User: The target is the Mycoplasma transcription antitermination protein NusB.

Target sequence: MSQTKSRMNVINVIYIAELTGEELTKFNIREDYDLSENELKALDWIIEKNLLLKKLITKFTKDSWKWERIAPLERAMLIFGAFELSFRDKKIVINEIVILAKKYIYEESYKFINAILDKVADYYESKKQN

Starting antibody Fv, with heavy (HC) and light (LC) chains each numbered sequentially: VH: EVQLLESGGGLVRPGGSLRLSCAASEFTKSTYVVVWVRQAPGKGLEWVSAIRPRTGKTYYADSVKSRFTISRDNSKNTLYLQMNSLRAEDTAVYYCARFNLEVGSIDELWGRGTLVTVSS VL: QSVLTQPPSVSAAPGQKVAVSCSGSSSNIGGHPVSWYQQLPGTAPKLLIYDNDERPSGIPDRFSGSKSGTSATLGITGLQTGDEADYYCGTVDNGVASIVFGGGTRLTVL

Folding the sequences together gives this model.
Amino acid sequence: MSQTKSRMNVINVIYIAELTGEELTKFNIREDYDLSENELKALDWIIEKNLLLKKLITKFTKDSWKWERIAPLERAMLIFGAFELSFRDKKIVINEIVILAKKYIYEESYKFINAILDKVADYYESKKQN
Amino acid sequence: EVQLLESGGGLVRPGGSLRLSCAASEFTKSTYVVVWVRQAPGKGLEWVSAIRPRTGKTYYADSVKSRFTISRDNSKNTLYLQMNSLRAEDTAVYYCARFNLEVGSIDELWGRGTLVTVSS
Amino acid sequence: QSVLTQPPSVSAAPGQKVAVSCSGSSSNIGGHPVSWYQQLPGTAPKLLIYDNDERPSGIPDRFSGSKSGTSATLGITGLQTGDEADYYCGTVDNGVASIVFGGGTRLTVL
Repeated sequence: MSQTKSRMNVINVIYIAELTGEELTKFNIREDYDLSENELKALDWIIEKNLLLKKLITKFTKDSWKWERIAPLERAMLIFGAFELSFRDKKIVINEIVILAKKYIYEESYKFINAILDKVADYYESKKQN
Repeated sequence: EVQLLESGGGLVRPGGSLRLSCAASEFTKSTYVVVWVRQAPGKGLEWVSAIRPRTGKTYYADSVKSRFTISRDNSKNTLYLQMNSLRAEDTAVYYCARFNLEVGSIDELWGRGTLVTVSS
Repeated sequence: QSVLTQPPSVSAAPGQKVAVSCSGSSSNIGGHPVSWYQQLPGTAPKLLIYDNDERPSGIPDRFSGSKSGTSATLGITGLQTGDEADYYCGTVDNGVASIVFGGGTRLTVL
């Protein structure tokens, strides 16, 4: 299974939760989805850090957008991207997420994703210098 | 490959009621909602209602809200669509299907449909 | 009526190709996976394309899907008389409560 497909598997779990308003739990992802061990580990971290990831993303969305006005698939890609940027190279993560976004969402939306993830990456770089 | 089976259609006067049933071998994975989709004679497909099997959460098109109620039998793989205050514009073939939220589609488990005619 | 706009009809000769368009908005096609359905006369619709461009098992590769911006396209090559049917696009519109379809396109093979 490719890394790109594995990324999309995780993004889809987040997407369904955002689309339906249903809460993700470590129990529910194991009961509800057929995921690999690495995909489950990624989701476990995303669930645990969910509030932090959302707060970080919204810090950079400007005051013109509430979280609810961001479309569910955009939210999922931003959450996953912010997670992956915490431990993986900025160029790799942003390139891979933007490739996926171009396949699925409208041009203004994937430019938005690119801009936000770039700022999240800069935030993480600033923290390394502490 | 067992398709979904709809029943309960028929002729009814305006203002009347009918209850449609949808039986399936299984209402499967957490990525699905089960939906009712209708098609008026000579017209296109129109989504009517949905239910999340896992949570029981229900959804309705504005055109049917407050008049139609989707429910499930807890002991069986059967869904119901209770249709009240029927109008002529509700005349259609009603399909029961599974919609996969992950991929944005109704999958191969379409029902054969059941005809509802609302006429004086 | 239809949130998604499709041409009412298209036609082409056997062996040729045709494209069926589906126009929407950022709240539906522009942000969600798109699917396509074939409906032969007197039958329930059948899934042709899901997740924008994926084919279910048993659907030949002469059927293809694509999406650009807020529009989606179903492509059919090597047209056969058995392809005469109504074709519908479908997706969600910003939530489970808003599953939407195009108005349908009737394909005629002349």

Every structure and outcome here is a computed prediction, not a laboratory measurement.

Evaluate the effect on affinity of HC R to H at position 52 with LC G to F at position 31. The arginine forms a salt bridge with target E22; the glycine grazes target L73, Y104 and I105.

Expert: Predicted affinity decreases, so the start remains the working design. No reliable pose emerges. Histidine may lose the salt bridge, or phenylalanine may crowd its neighbours, but the effects cannot be separated.

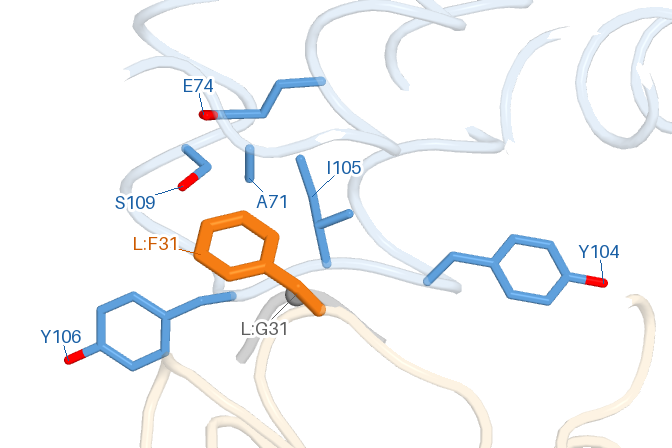
LC G to F at position 31, old side chain gray and new orange, with target A71, E74, Y104, I105 and Y106 in blue. Throughout, dashed lines are the polar contacts of just the one model drawn; the text goes by what most predictions agree on, which may be fewer bonds.

User: Before I order HC L to E at position 101, does it hurt binding? The leucine rests against target I16 and L19.

Expert: Yes, predicted binding suffers badly, and leucine stays. The complex cannot be modelled with confidence. Burying a carboxylate against these hydrophobic side chains probably costs hydration with nothing in return.

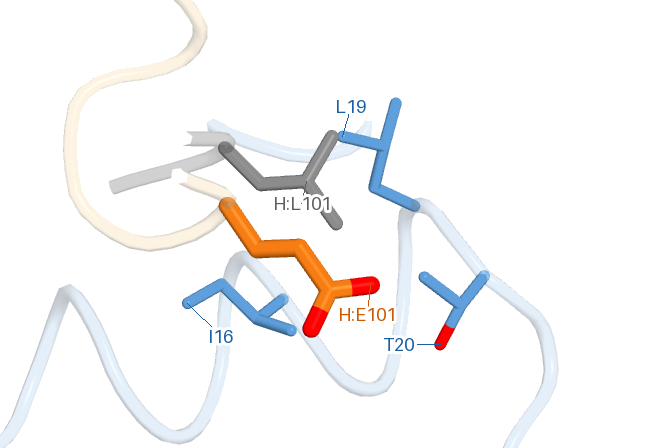
HC L to E at position 101, overlaid on the earlier pose near target I16, L19 and T20.

User: How does HC L to K at position 101, replacing that same leucine, rank against the working design?

Expert: Far below it in predicted binding, so it is dropped. Its placement is also uncertain. Since both charges fail, the patch around target I16 and L19 seems to need a nonpolar partner.

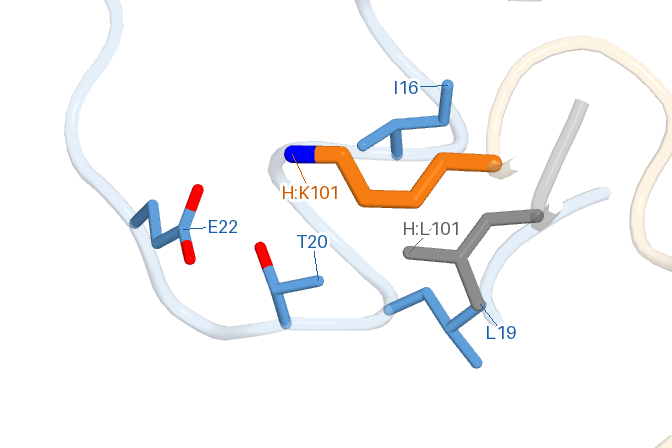
HC L to K at position 101, overlaid on the earlier pose near target I16, L19, T20 and E22.

User: Evaluate HC L to E at position 101 together with LC I to M at position 29. The isoleucine only brushes target Y104.

Expert: Predicted affinity falls sharply, and neither mutation is kept. There is no dependable pose; methionine apparently cannot offset a charge facing target I16 and L19.

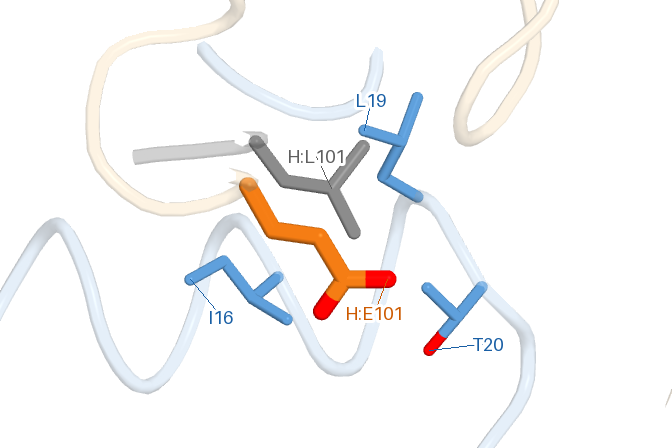
HC L to E at position 101, superimposed on the earlier pose beside target I16, L19 and T20.

User: Does LC N to D at position 94 hurt binding? The asparagine lies just within reach of target L19, A71 and P72.

Expert: No, it is predicted to help, and this becomes the working design. Aspartate makes the same marginal contacts, while HC R54 loses its hydrogen bond to target N28 and LC V96 leaves target T20. The contacts do not explain the gain.

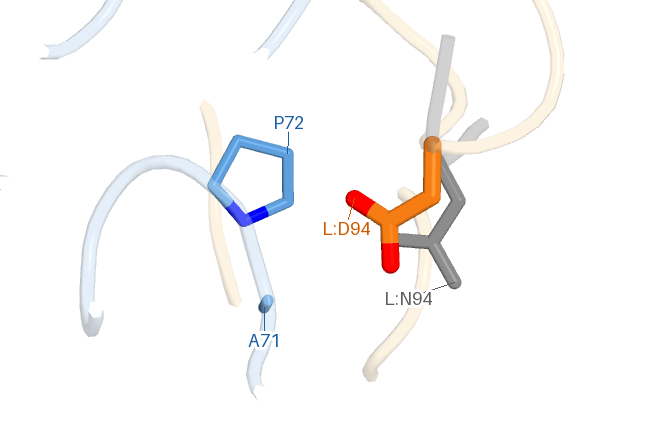
LC N to D at position 94, beside target A71 and P72.

User: Where does HC T to I at position 31 rank? The threonine sits against target I16 and Y33.

Expert: About level with the working design in predicted binding, so it is not adopted. Isoleucine touches the same residues, suggesting that trading the hydroxyl for more hydrocarbon adds little by itself.

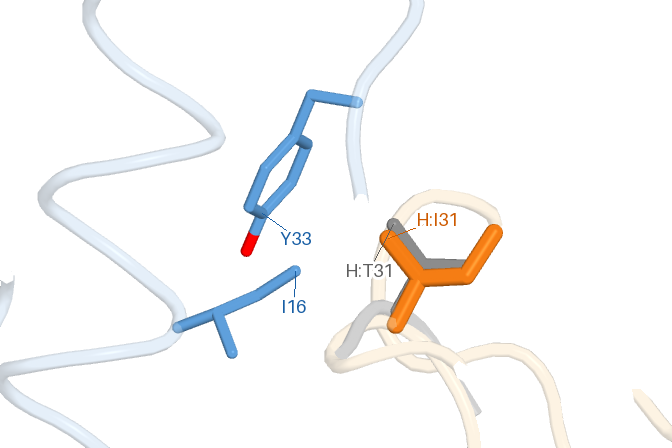
HC T to I at position 31, beside target I16 and Y33.

User: Evaluate that same mutation combined with HC E to L at position 102, where glutamate contacts target N12.

Expert: Predicted affinity increases, and both mutations are carried forward. HC L102 still meets target N12, while HC I31 touches target Y33 but no longer I16. Because isoleucine alone is neutral, leucine probably drives the gain, alone or in partnership. An uncharged side chain should be easier to bury here.

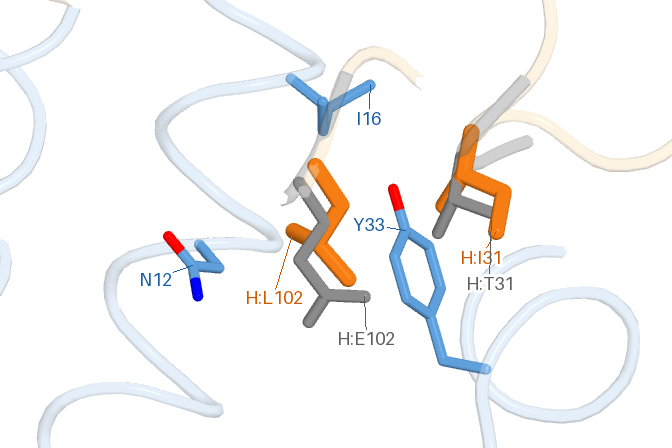
HC E to L at position 102 and T to I at position 31, with target N12, I16 and Y33.

User: Before I order LC H to N at position 32 with LC A to V at position 97, do they hurt binding? The histidine lies against target Y15 and hydrogen-bonds to it; the alanine skims target L19.

Expert: No, modelled binding improves, and both join the working design. Asparagine keeps the hydrogen bond without the ring's packing, and valine settles against target L19. A compact polar partner or fuller hydrophobic contact could help, but neither is tested alone.

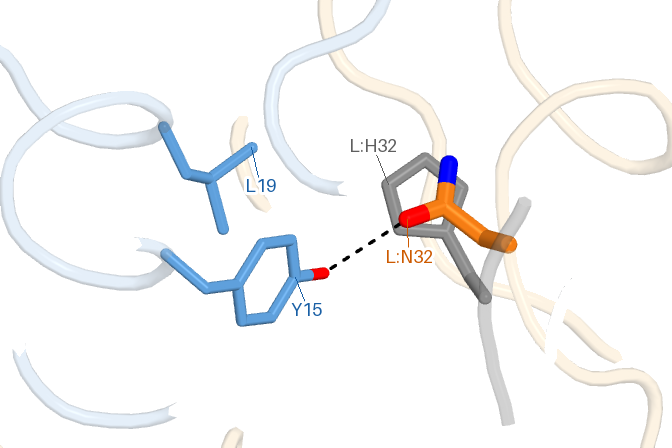
LC H to N at position 32, with target Y15 and L19.

User: Rank a design with HC K to H at position 29, R to H at position 52 and R to N at position 54, plus LC V to M at position 97. HC K29 touches target D32. HC R52 contacts target T20 and pairs with E22, while HC R54 bonds to target N28 and pairs with D32. The valine meets target L19.

Expert: Its predicted binding is far below the working design's, so it is discarded. No trustworthy pose results. Removing several positive charges facing an acidic surface is a plausible cause, though methionine may contribute.

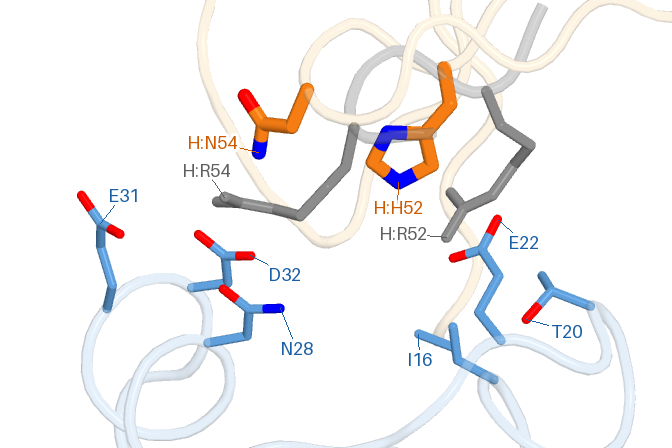
HC R to H at position 52 and R to N at position 54, overlaid on the earlier pose near target T20, E22, N28, E31 and D32.

User: Evaluate HC V to I at position 103 and I to S at position 106, with LC E to K at position 54 and V to A at position 97. HC V103 nestles among target M8, Y15, L73 and Y104, its backbone bonded to N12. HC I106 has no lasting target contact. LC E54 forms a salt bridge with target K103, and LC V97 touches target L19.

Expert: Predicted affinity increases, and all four are kept. HC I103 preserves the valine's contacts, HC S106 makes no stable ones, and LC A97 meets target L19 and T20. Target Y104 gains a hydrogen bond from LC D51 and packing from LC K67. LC K54 now puts a like charge near target K103, normally a penalty, so the overall gain need not mean that every mutation helps.

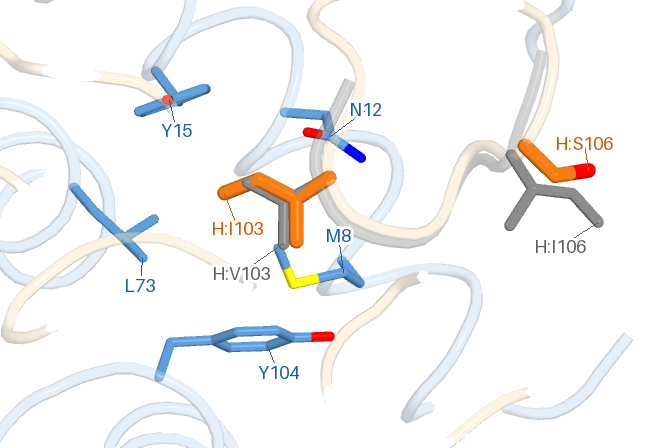
HC V to I at position 103 and I to S at position 106, with target M8, N12, Y15, L73 and Y104.

User: Would HC Y to F at position 59 with LC S to T at position 26 hurt binding? The tyrosine grazes target T20, and the serine contacts target Y106.

Expert: No, the prediction is essentially neutral, and the working design stands. Phenylalanine loses the faint contact, threonine keeps target Y106, and HC I31 regains target I16. These conservative swaps probably disturb little that matters.

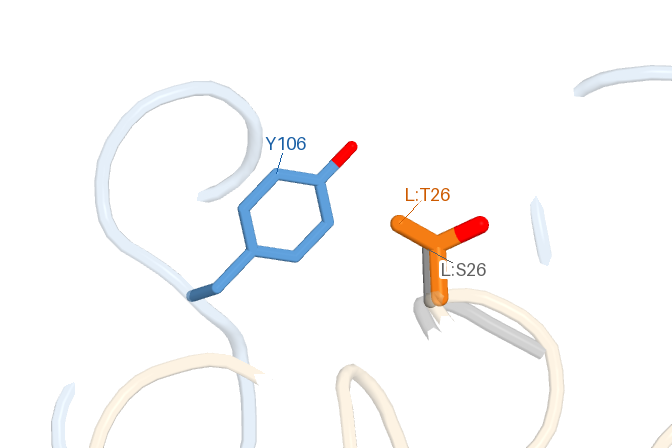
LC S to T at position 26, beside target Y106.

User: How does HC R to E at position 52 rank when combined with LC G to L at position 31, N to R at position 32 and P to W at position 33? On the target, the old arginine engages T20 and E22, glycine brushes L73, Y104 and I105, asparagine bonds to Y15, and proline rests on Y104.

Expert: Far below the working design in predicted binding; nothing is kept. The pose is unresolved. Glutamate could repel target E22, and the enlarged LC loop may no longer fit.

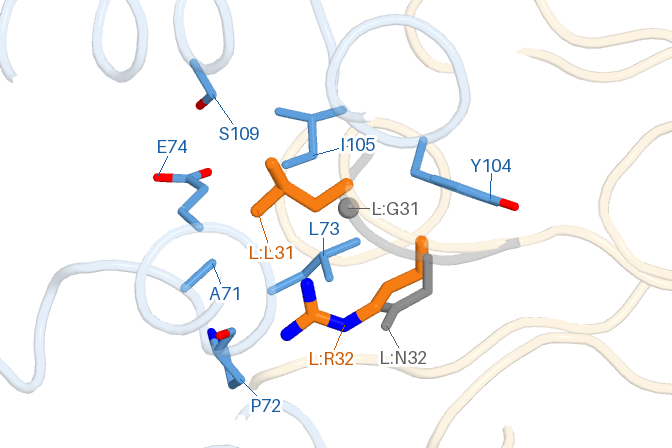
LC G to L at position 31 and N to R at position 32, overlaid on the earlier pose near target L73, E74, Y104 and I105.

User: Evaluate HC Y to N at position 59 and I to Q at position 103, with LC N to W at position 32 and P to R at position 33. On the target, the tyrosine skims T20, isoleucine contacts M8, Y15, L73 and Y104, asparagine bonds to Y15, and proline meets Y104.

Expert: Computed affinity drops steeply, so the working design is unchanged. HC Q103 keeps target M8, Y104 and the backbone bond to N12 but loses Y15 and L73. LC W32 both bonds to and lies against target Y15, LC R33 meets target Y104, and HC N59 has no stable partner. A polar amide in a hydrophobic pocket may be costly, though the other mutations could share the blame.

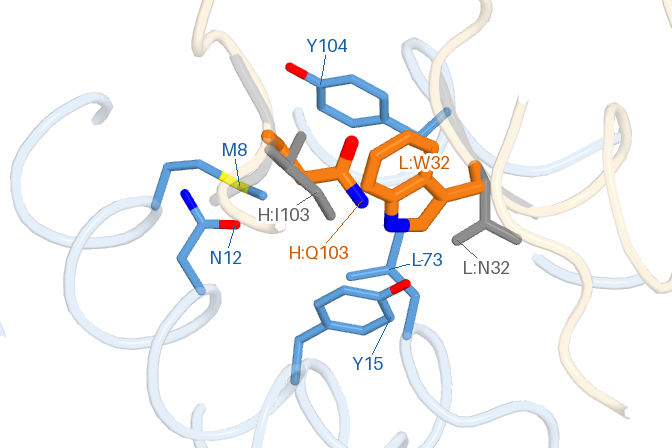
HC I to Q at position 103 and LC N to W at position 32, with target M8, N12, Y15, L73 and Y104.

User: Before I order HC R to H at position 52 with LC G to Y at position 30, does binding suffer? The arginine engages target T20 and E22; the glycine shares a backbone hydrogen bond with target Y106.

Expert: No, it is predicted to stay about the same, and the pair is not adopted. Histidine keeps target T20 but loses the salt bridge. Tyrosine gives up the backbone bond, yet spreads over target A71, E74, I105 and Y106 and hydrogen-bonds to E74. Nearby contacts also shift, so gains and losses may cancel.

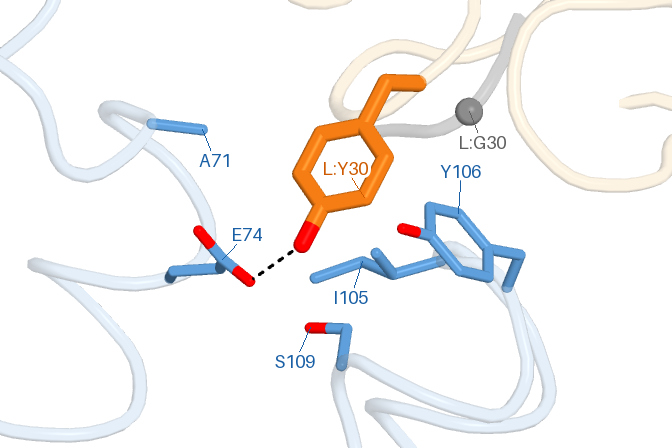
LC G to Y at position 30, with target A71, E74, I105 and Y106.

User: Where does HC L to F at position 101 rank? The leucine still covers target I16 and L19.

Expert: Roughly level in predicted binding, so leucine remains. Phenylalanine holds those contacts and reaches target T20. Set beside glutamate and lysine, this suggests that hydrophobicity matters more here than exact shape.

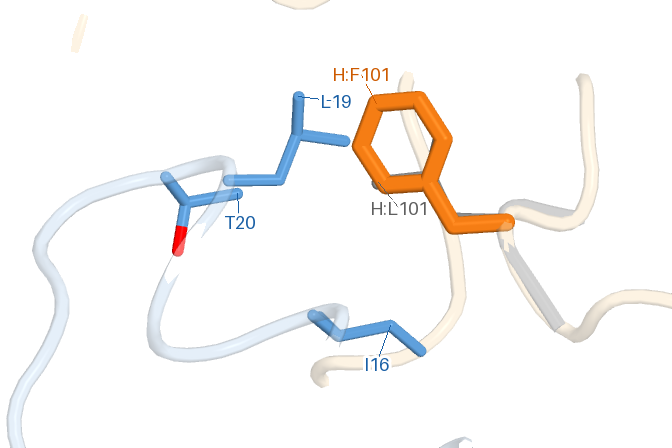
HC L to F at position 101, with target I16, L19 and T20.

User: Evaluate HC S to P at position 30, R to T at position 52 and L to P at position 102, with LC G to A at position 30. On the target, the serine hydrogen-bonds to D32 and touches Y33, arginine engages T20 and E22, leucine meets N12, I16 and Y33, and glycine bonds to the Y106 backbone.

Expert: Predicted affinity decreases greatly, and the design is set aside. HC P30 loses hydrogen bonding to target D32, HC T52 disengages, and HC P102 loses target Y33. LC A30 touches target Y106 without the backbone bond. Proline lacks a backbone NH and restricts loop shape, which may compound these losses, but no single cause is isolated.

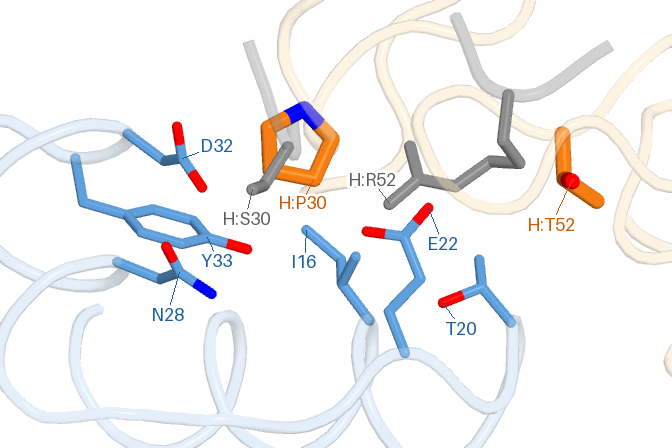
HC S to P at position 30 and R to T at position 52, with target T20, E22, D32 and Y33.

User: Does HC S to I at position 106 hurt binding? The serine has no persistent target contact.

Expert: Yes, predicted binding suffers severely, so serine stays. Isoleucine makes no steady contact either, but HC L102 loses target Y33, and HC I103 loses target M8 and its backbone bond to N12, although HC R54 regains its bond to target N28. Serine probably helps the HC CDR3 loop take its binding shape, and this reversal suggests it contributes to the earlier four-mutation gain.

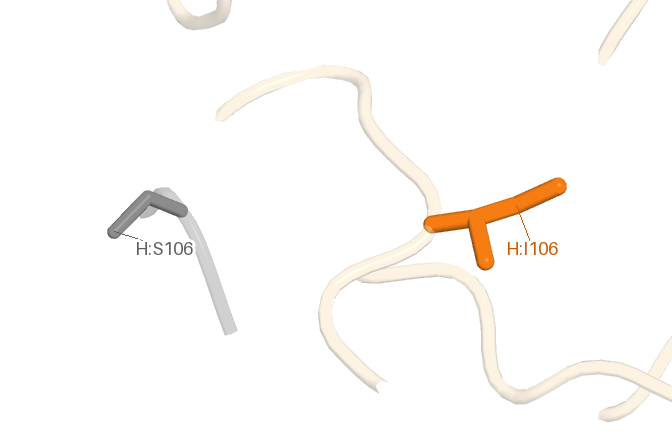
HC S to I at position 106, with the old binder overlaid on the new pose and no target residue close enough to draw.

User: Which design is best overall?

Expert: The current working design, whose predicted binding is far better than the start's, with a confidently modelled interface. It carries the new residues HC I31, L102, I103 and S106, and LC N32, K54 and D94.

Final sequence: VH: EVQLLESGGGLVRPGGSLRLSCAASEFTKSIYVVVWVRQAPGKGLEWVSAIRPRTGKTYYADSVKSRFTISRDNSKNTLYLQMNSLRAEDTAVYYCARFNLLIGSSDELWGRGTLVTVSS VL: QSVLTQPPSVSAAPGQKVAVSCSGSSSNIGGNPVSWYQQLPGTAPKLLIYDNDKRPSGIPDRFSGSKSGTSATLGITGLQTGDEADYYCGTVDDGVASIVFGGGTRLTVL

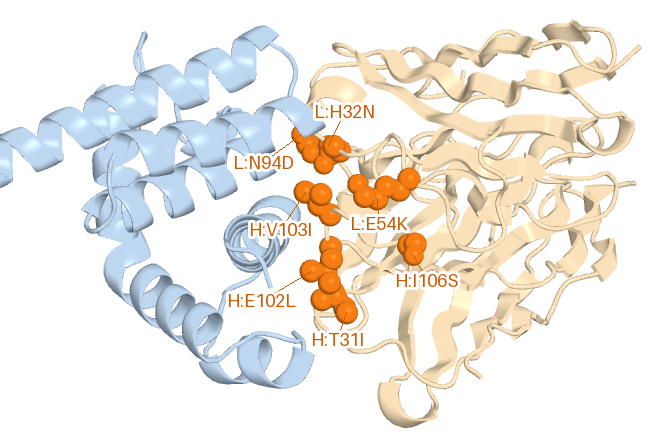
The final complex, target pale blue and binder pale orange, with side chains that differ from the start as orange spheres.

User: What does this target want from a binder?

Expert: The predictions favor a hydrophobic HC CDR3: leucine or phenylalanine at 101 against target I16 and L19, leucine at 102 by target N12, I16 and Y33, and a branched nonpolar residue at 103 among target M8, Y15, L73 and Y104. At HC 106 they favor serine over isoleucine, apparently as indirect support.

Around that core, they favor polar partners: HC S30 and R54 for target D32, LC N32 for target Y15, and LC D51 and K67 for target Y104. HC R52 pairs with target E22, though histidine is tolerated there alongside LC Y30.

They argue most clearly against charge at HC 101. With less certainty, because the mutations come in groups, they also discourage a polar residue at HC 103, prolines at HC 30 and 102, bulky residues at LC 31 to 33, and stripping away the positive charges facing target E22 and D32.